# An antibody Fv against a GNAT acetyltransferase

A tryptophan in a loop is the most distinctive residue of this site on a GNAT superfamily N-acetyltransferase from Polymorphobacter. The antibody's heavy chain (HC) gathers around it, while the light chain (LC) lies against an alanine-rich helix.

Target sequence: MIRPAIHADIPLLPAIEAAAAMLFRGTHVDGFADAWPNRPETFARAHRAGLLWIAEQDGVPAGFVFGEACPEGLYVRELSVAPRAQQRGLGAALMRTAIAHARALGWGRVLLTTDRTLPWNAPFYARLGFVLVDDAIPPTLRARLAQQARDGFPMQHRCAMLLDCHEQGTAFTAGA

Starting Fv: VH: QVQLLESGAELARPGASVKLSCKASGYKFIWYNMQWVRQRPGQGLEWIGAIDPSDGDTRYSQKFKGKATLTADTSSSTASMQLSSLASEDSAVYYCARFGRTSGYWGQGTSVTVSS VL: DIQMTQSPSSLSASLGGKVTITCKANQDLLDLVAWYQHKPGKGPRLLIYYAKTLKSGISSRFSGSGSGRDYSFSISNLEPEDAATYYCLQHVQPTRTFGGGTKLEIK

All structures and outcomes here are computed predictions, with no binding measurements behind them. Numbering runs sequentially along each chain. Binder residues are marked HC or LC, and unmarked residues belong to the target. Each design is built on, and compared with, the best so far, called the baseline.

## The heavy chain around Trp36

The first design is HC Ile51Gln/Asp57Glu, in CDR-H2. HC Ile51 only grazes Trp36, whereas HC Asp57 rests against it and forms a salt bridge with Arg39. Predicted binding is much weaker, and no reliable complex emerges. The longer glutamate may misplace the charge, or glutamine may unsettle the loop's packing.

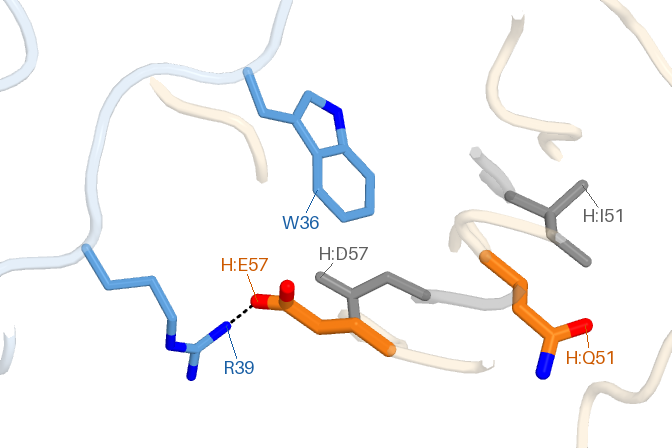
HC Ile51Gln/Asp57Glu near Trp36 and Arg39, with old side chains gray, new ones orange and target residues blue. Only one of the repeated predictions is pictured each time, with dashes for its possible hydrogen bonds; the description keeps to bonds found in a majority of the models.

HC Arg59Tyr replaces an arginine that touches Trp36 and Arg39, holding like charges close together. This is predicted to be severely damaging, leaving the Fv's placement uncertain. The arginine's packing or electrostatic role apparently outweighs any repulsion.

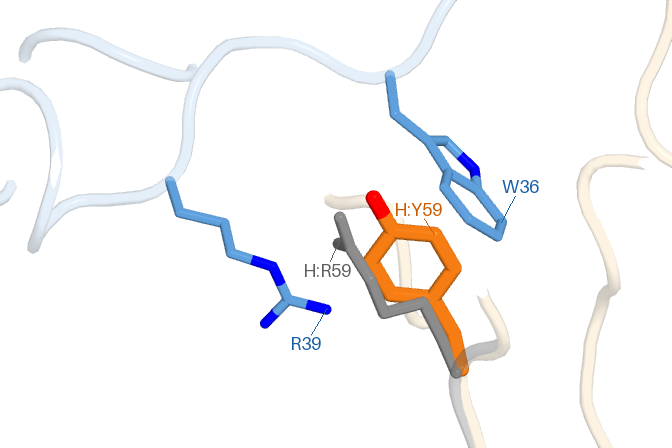
HC Arg59Tyr, overlaid on the baseline pose, beside Trp36 and Arg39.

HC Asn33Val/LC Asp28Gln alters a CDR-H1 neighbor of Trp36 and a CDR-L1 residue with no lasting contact. The design is far inferior by the score. Its docking is unresolved, though branched, nonpolar valine may fit poorly beside the target loop.

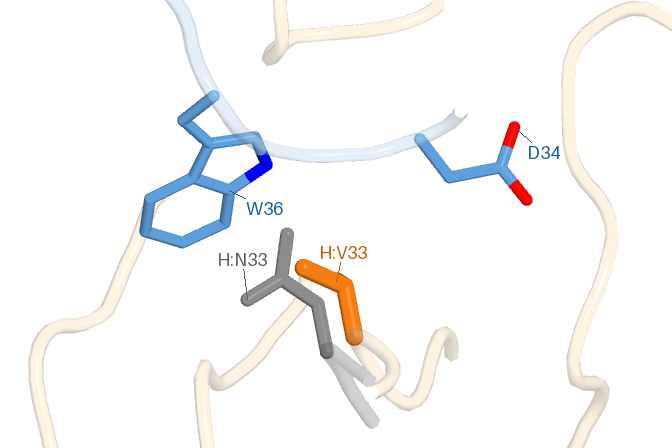
HC Asn33Val beside Asp34 and Trp36.

In HC Trp31Asp/Asn33Phe, the same asparagine changes along with a tryptophan that touches Gly152 and Pro154 and hydrogen-bonds to the Gly152 backbone. Predicted affinity is much lower. Without a dependable pose, losing one aromatic ring cannot be separated from adding another.

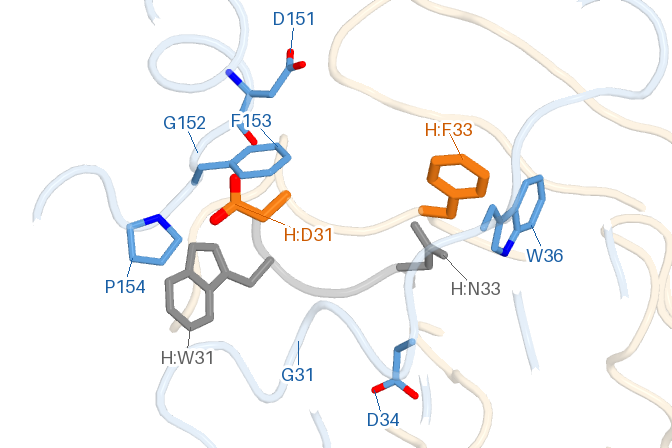
HC Trp31Asp/Asn33Phe with Trp36, Gly152 and Pro154.

## Both sides of the Trp36 loop

HC Gly100Leu/Arg101Asn changes CDR-H3. HC Gly100 brushes Asp34, while HC Arg101 lies against Ala18 and Met22, hydrogen-bonds to the Ala33 and Ala35 backbones, and bonds through its own backbone to Asp34. The modelled interface deteriorates sharply, with no convincing arrangement left. Asparagine is probably too short to bridge helix and loop, and leucine may crowd the turn.

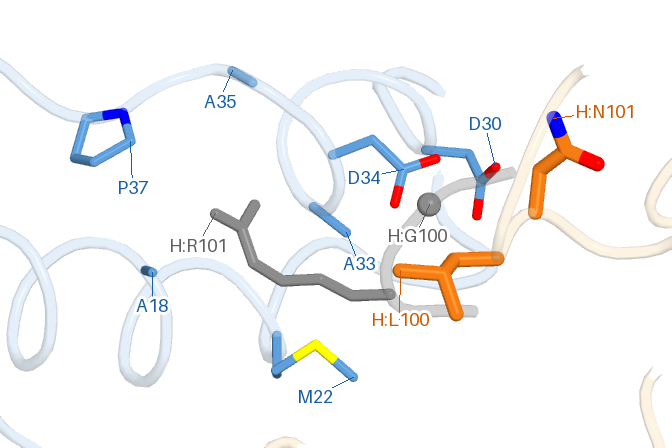
HC Gly100Leu/Arg101Asn, overlaid on the baseline pose, near Met22, Ala33, Asp34 and Ala35.

HC Ile51Met/LC Pro94Leu replaces the isoleucine at the edge of Trp36 and a CDR-L3 proline touching Trp36 and Pro37. Predicted binding is weaker. Leucine keeps those contacts and reaches Arg39, which also pairs with HC Asp52, but methionine makes no stable contact. CDR-H1 gains Asp151 while losing Pro154 and Gly31. Losing proline's rigidity could contribute, though the contacts give no clear answer.

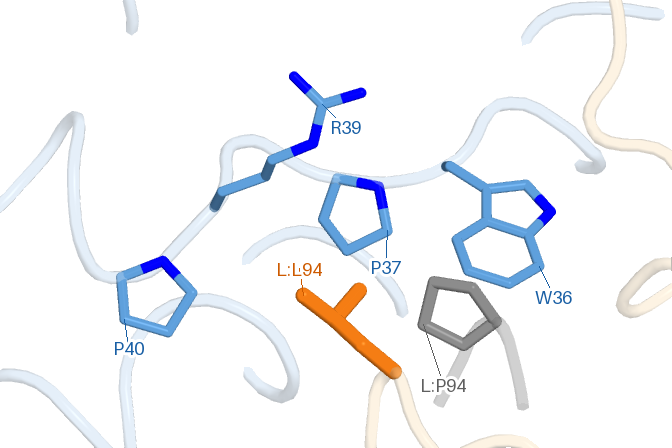
LC Pro94Leu beside Trp36, Pro37 and Arg39.

HC Tyr32Asn exchanges a ring lying against the target's Gly31 for a small amide. By the score it is greatly inferior, and the binding mode becomes uncertain. So modest a contact hardly explains this, and the ring may also brace CDR-H1.

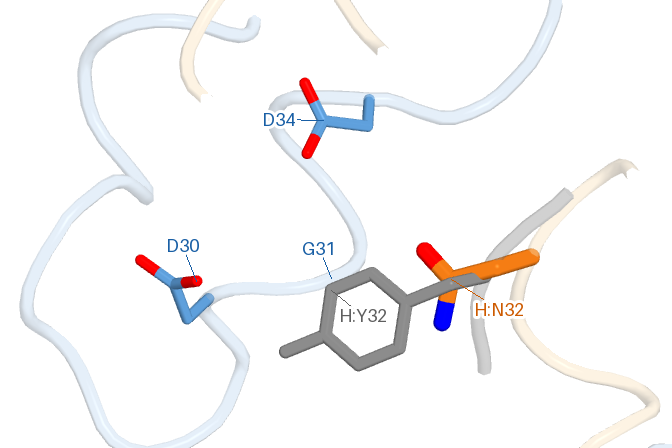
HC Tyr32Asn near the target's Asp30, Gly31 and Asp34.

HC Tyr32Thr/LC Asp31Glu replaces that ring again and lengthens an acid with no persistent target contact. Predicted affinity is far lower, with no trustworthy pose. This fits a preference for a bulky ring at HC 32, although the glutamate could contribute.

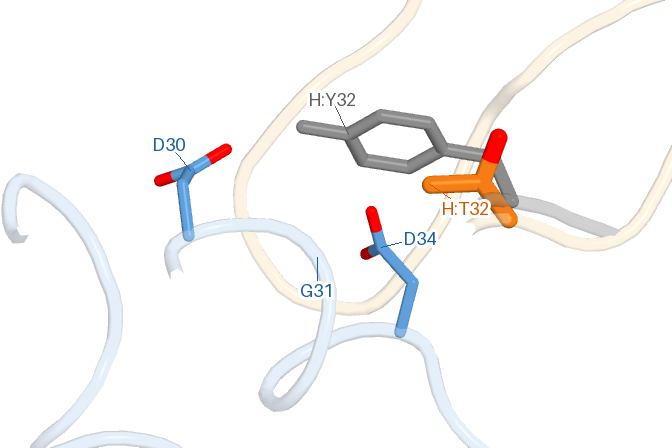
HC Tyr32Thr near the target's Asp30, Gly31 and Asp34.

HC Arg59Phe/Arg101Phe replaces the arginine beside Trp36 and Arg39 and the one bridging helix and loop. The pair is predicted to be highly damaging. No well-defined complex results, plausibly because phenylalanine supplies neither arginine's charge nor its side-chain hydrogen bonds.

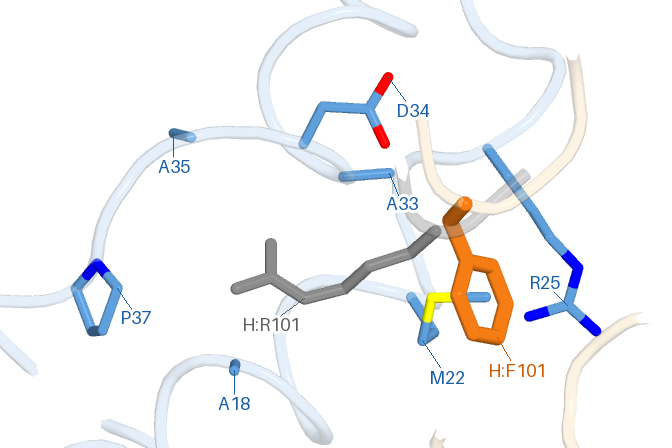
HC Arg101Phe, overlaid on the baseline pose, near Ala18, Met22 and Asp34.

## Across the loop and the helix

HC Asn33Tyr/LC Leu30Tyr changes the asparagine against Trp36 and a CDR-L1 leucine against Ala15 and Ala19. The modelled interface improves, and this becomes the baseline. HC Tyr33 touches Ala35 and Trp36 and hydrogen-bonds to the Trp36 backbone. LC Tyr30 extends to Ala82 and Arg84, and LC Asp28 gains a salt bridge with Arg84. These gains seem to outweigh lost CDR-H1 contacts with Gly31 and Pro154, but either tyrosine could be responsible.

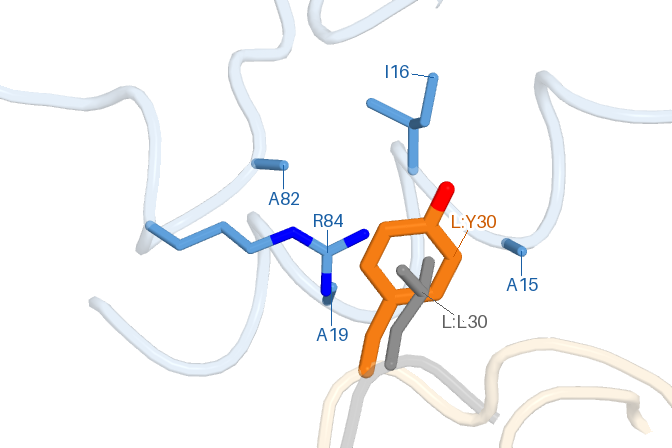
LC Leu30Tyr among Ala15, Ala19, Ala82 and Arg84.

HC Asp52Asn/LC Val92Ala neutralizes a neighbor of Trp36 and shrinks a CDR-L3 residue resting on Ala15. Predicted affinity is higher, so both replacements carry forward. Asparagine still meets Trp36, alanine skims the helix, LC Tyr30 hydrogen-bonds to the Pro61 backbone, and LC Tyr50 reaches Pro83. The smaller side chain may let the light chain settle differently, though removing the charge could matter too.

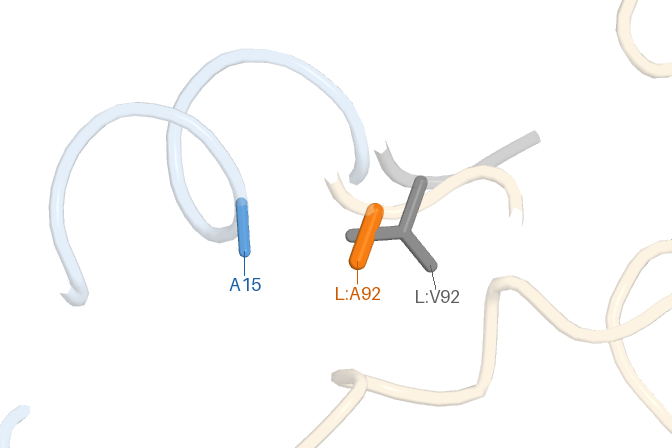
LC Val92Ala beside Ala15.

LC Tyr30Leu restores leucine where tyrosine now touches Ala15, Ile16 and Arg84 and bonds to Pro61. Predicted binding is much weaker. Leucine contacts Ala15, Ile16 and Ala19 but misses Pro61 and Arg84. This isolated replacement suggests that tyrosine's reach and hydroxyl matter beyond simply covering the helix.

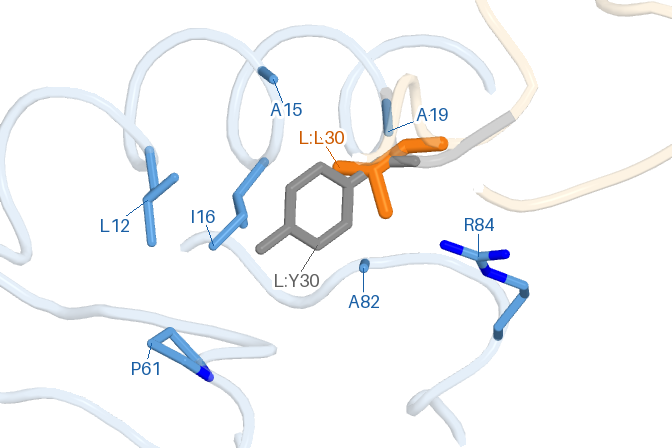
LC Tyr30Leu with Ala15, Ile16, Pro61 and Arg84.

HC Arg101Ser/LC Tyr49Gly shortens the bridging arginine and a framework tyrosine lying against Arg25. The result is inferior by the score. Serine retains only Met22, glycine has no regular contact, and HC Thr102 loses its packing against Arg25. Lost loop hydrogen bonds and reduced packing are both plausible causes.

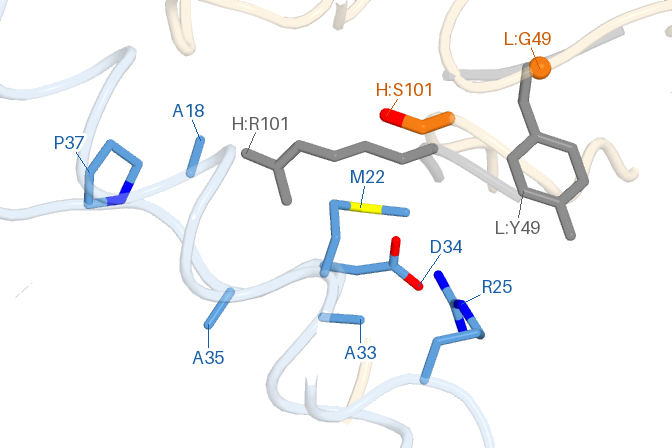
HC Arg101Ser/LC Tyr49Gly near Met22, Arg25, Ala33 and Asp34.

HC Tyr33Glu/Ala50Val changes the tyrosine bonded to the Trp36 backbone and an alanine also touching Trp36. The modelled interface deteriorates. Both new residues meet Trp36, but that hydrogen bond and the packing against Ala35 disappear. A new salt bridge from HC Arg59 to Glu41 apparently does not compensate.

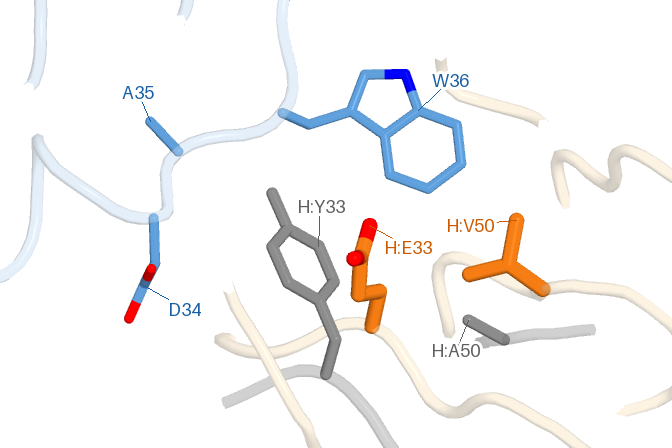
HC Tyr33Glu/Ala50Val beside Asp34, Ala35 and Trp36.

## CDR-L1 near Leu12

HC Ile51Trp/LC Gln27Met enlarges the isoleucine bordering Trp36 and replaces a glutamine touching Leu12. Predicted affinity is far lower. Methionine shifts to Pro11, the new tryptophan makes no sustained contact, HC Asp57 leaves Trp36, and LC Pro94 leaves Pro37. Every design altering HC Ile51 fares worse, hinting at a structural role, although none changes it alone.

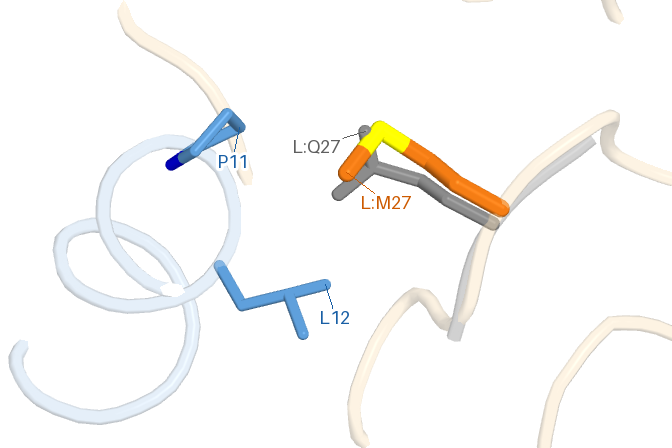
LC Gln27Met beside Pro11 and Leu12.

LC Asp28Leu puts a hydrophobic side chain in place of the acid paired with Arg84. It is predicted to be advantageous and joins the baseline. Leucine rests against Leu12, while LC Asp31 takes over the salt bridge with Arg84. The Fv thus appears to gain nonpolar packing while keeping a charge partner for the arginine.

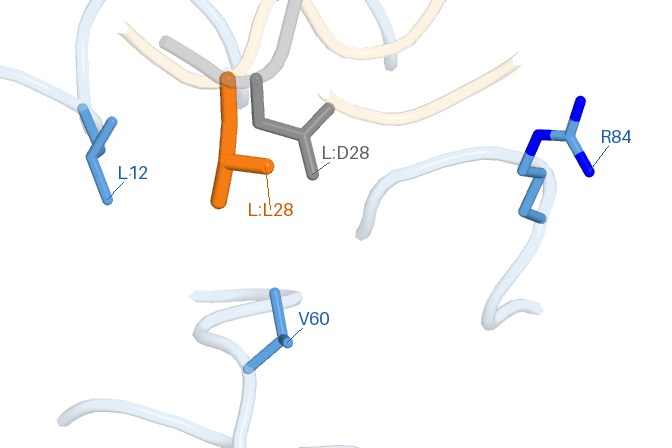
LC Asp28Leu with Leu12, Val60 and Arg84.

## The whole interface

The best design combines HC Asn33Tyr/Asp52Asn with LC Asp28Leu/Leu30Tyr/Val92Ala. It is far superior to the start by the score, and its interface is confidently predicted.

Final Fv: VH: QVQLLESGAELARPGASVKLSCKASGYKFIWYYMQWVRQRPGQGLEWIGAINPSDGDTRYSQKFKGKATLTADTSSSTASMQLSSLASEDSAVYYCARFGRTSGYWGQGTSVTVSS VL: DIQMTQSPSSLSASLGGKVTITCKANQLLYDLVAWYQHKPGKGPRLLIYYAKTLKSGISSRFSGSGSGRDYSFSISNLEPEDAATYYCLQHAQPTRTFGGGTKLEIK

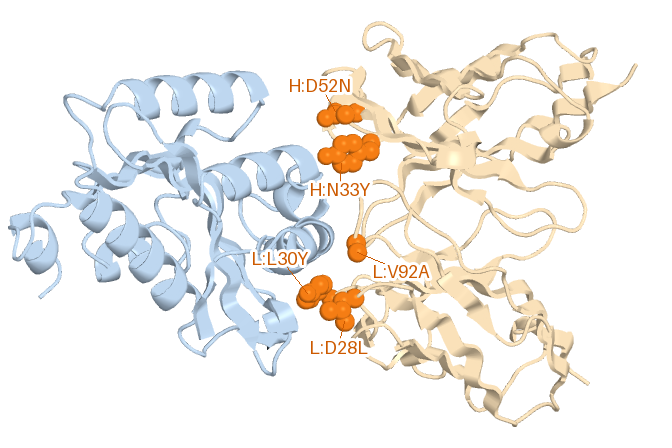
The final complex, with the target pale blue, the binder pale orange and side chains differing from the start as orange spheres.

Around Trp36, the predictions favor tyrosine at HC 33, where it can both pack and bond to the backbone, together with HC Asp57 facing Arg39 and HC Arg59 alongside. They favor a long hydrogen-bond donor, HC Arg101, between helix and loop. Along the helix they favor tyrosine at LC 30, leucine at LC 28 and a small residue at LC 92, with LC Asp31 available for Arg84. Only the preferences at HC 32, HC 59, LC 28 and LC 30 rest on isolated replacements, so the others are more tentative.

The predictions argue against trading HC Arg59 or HC Arg101 for aromatics, shortening HC Arg101 or LC Tyr30, and putting small polar residues at HC 32. They also suggest keeping HC Ile51 and LC Pro94, which may hold the binding loops in shape.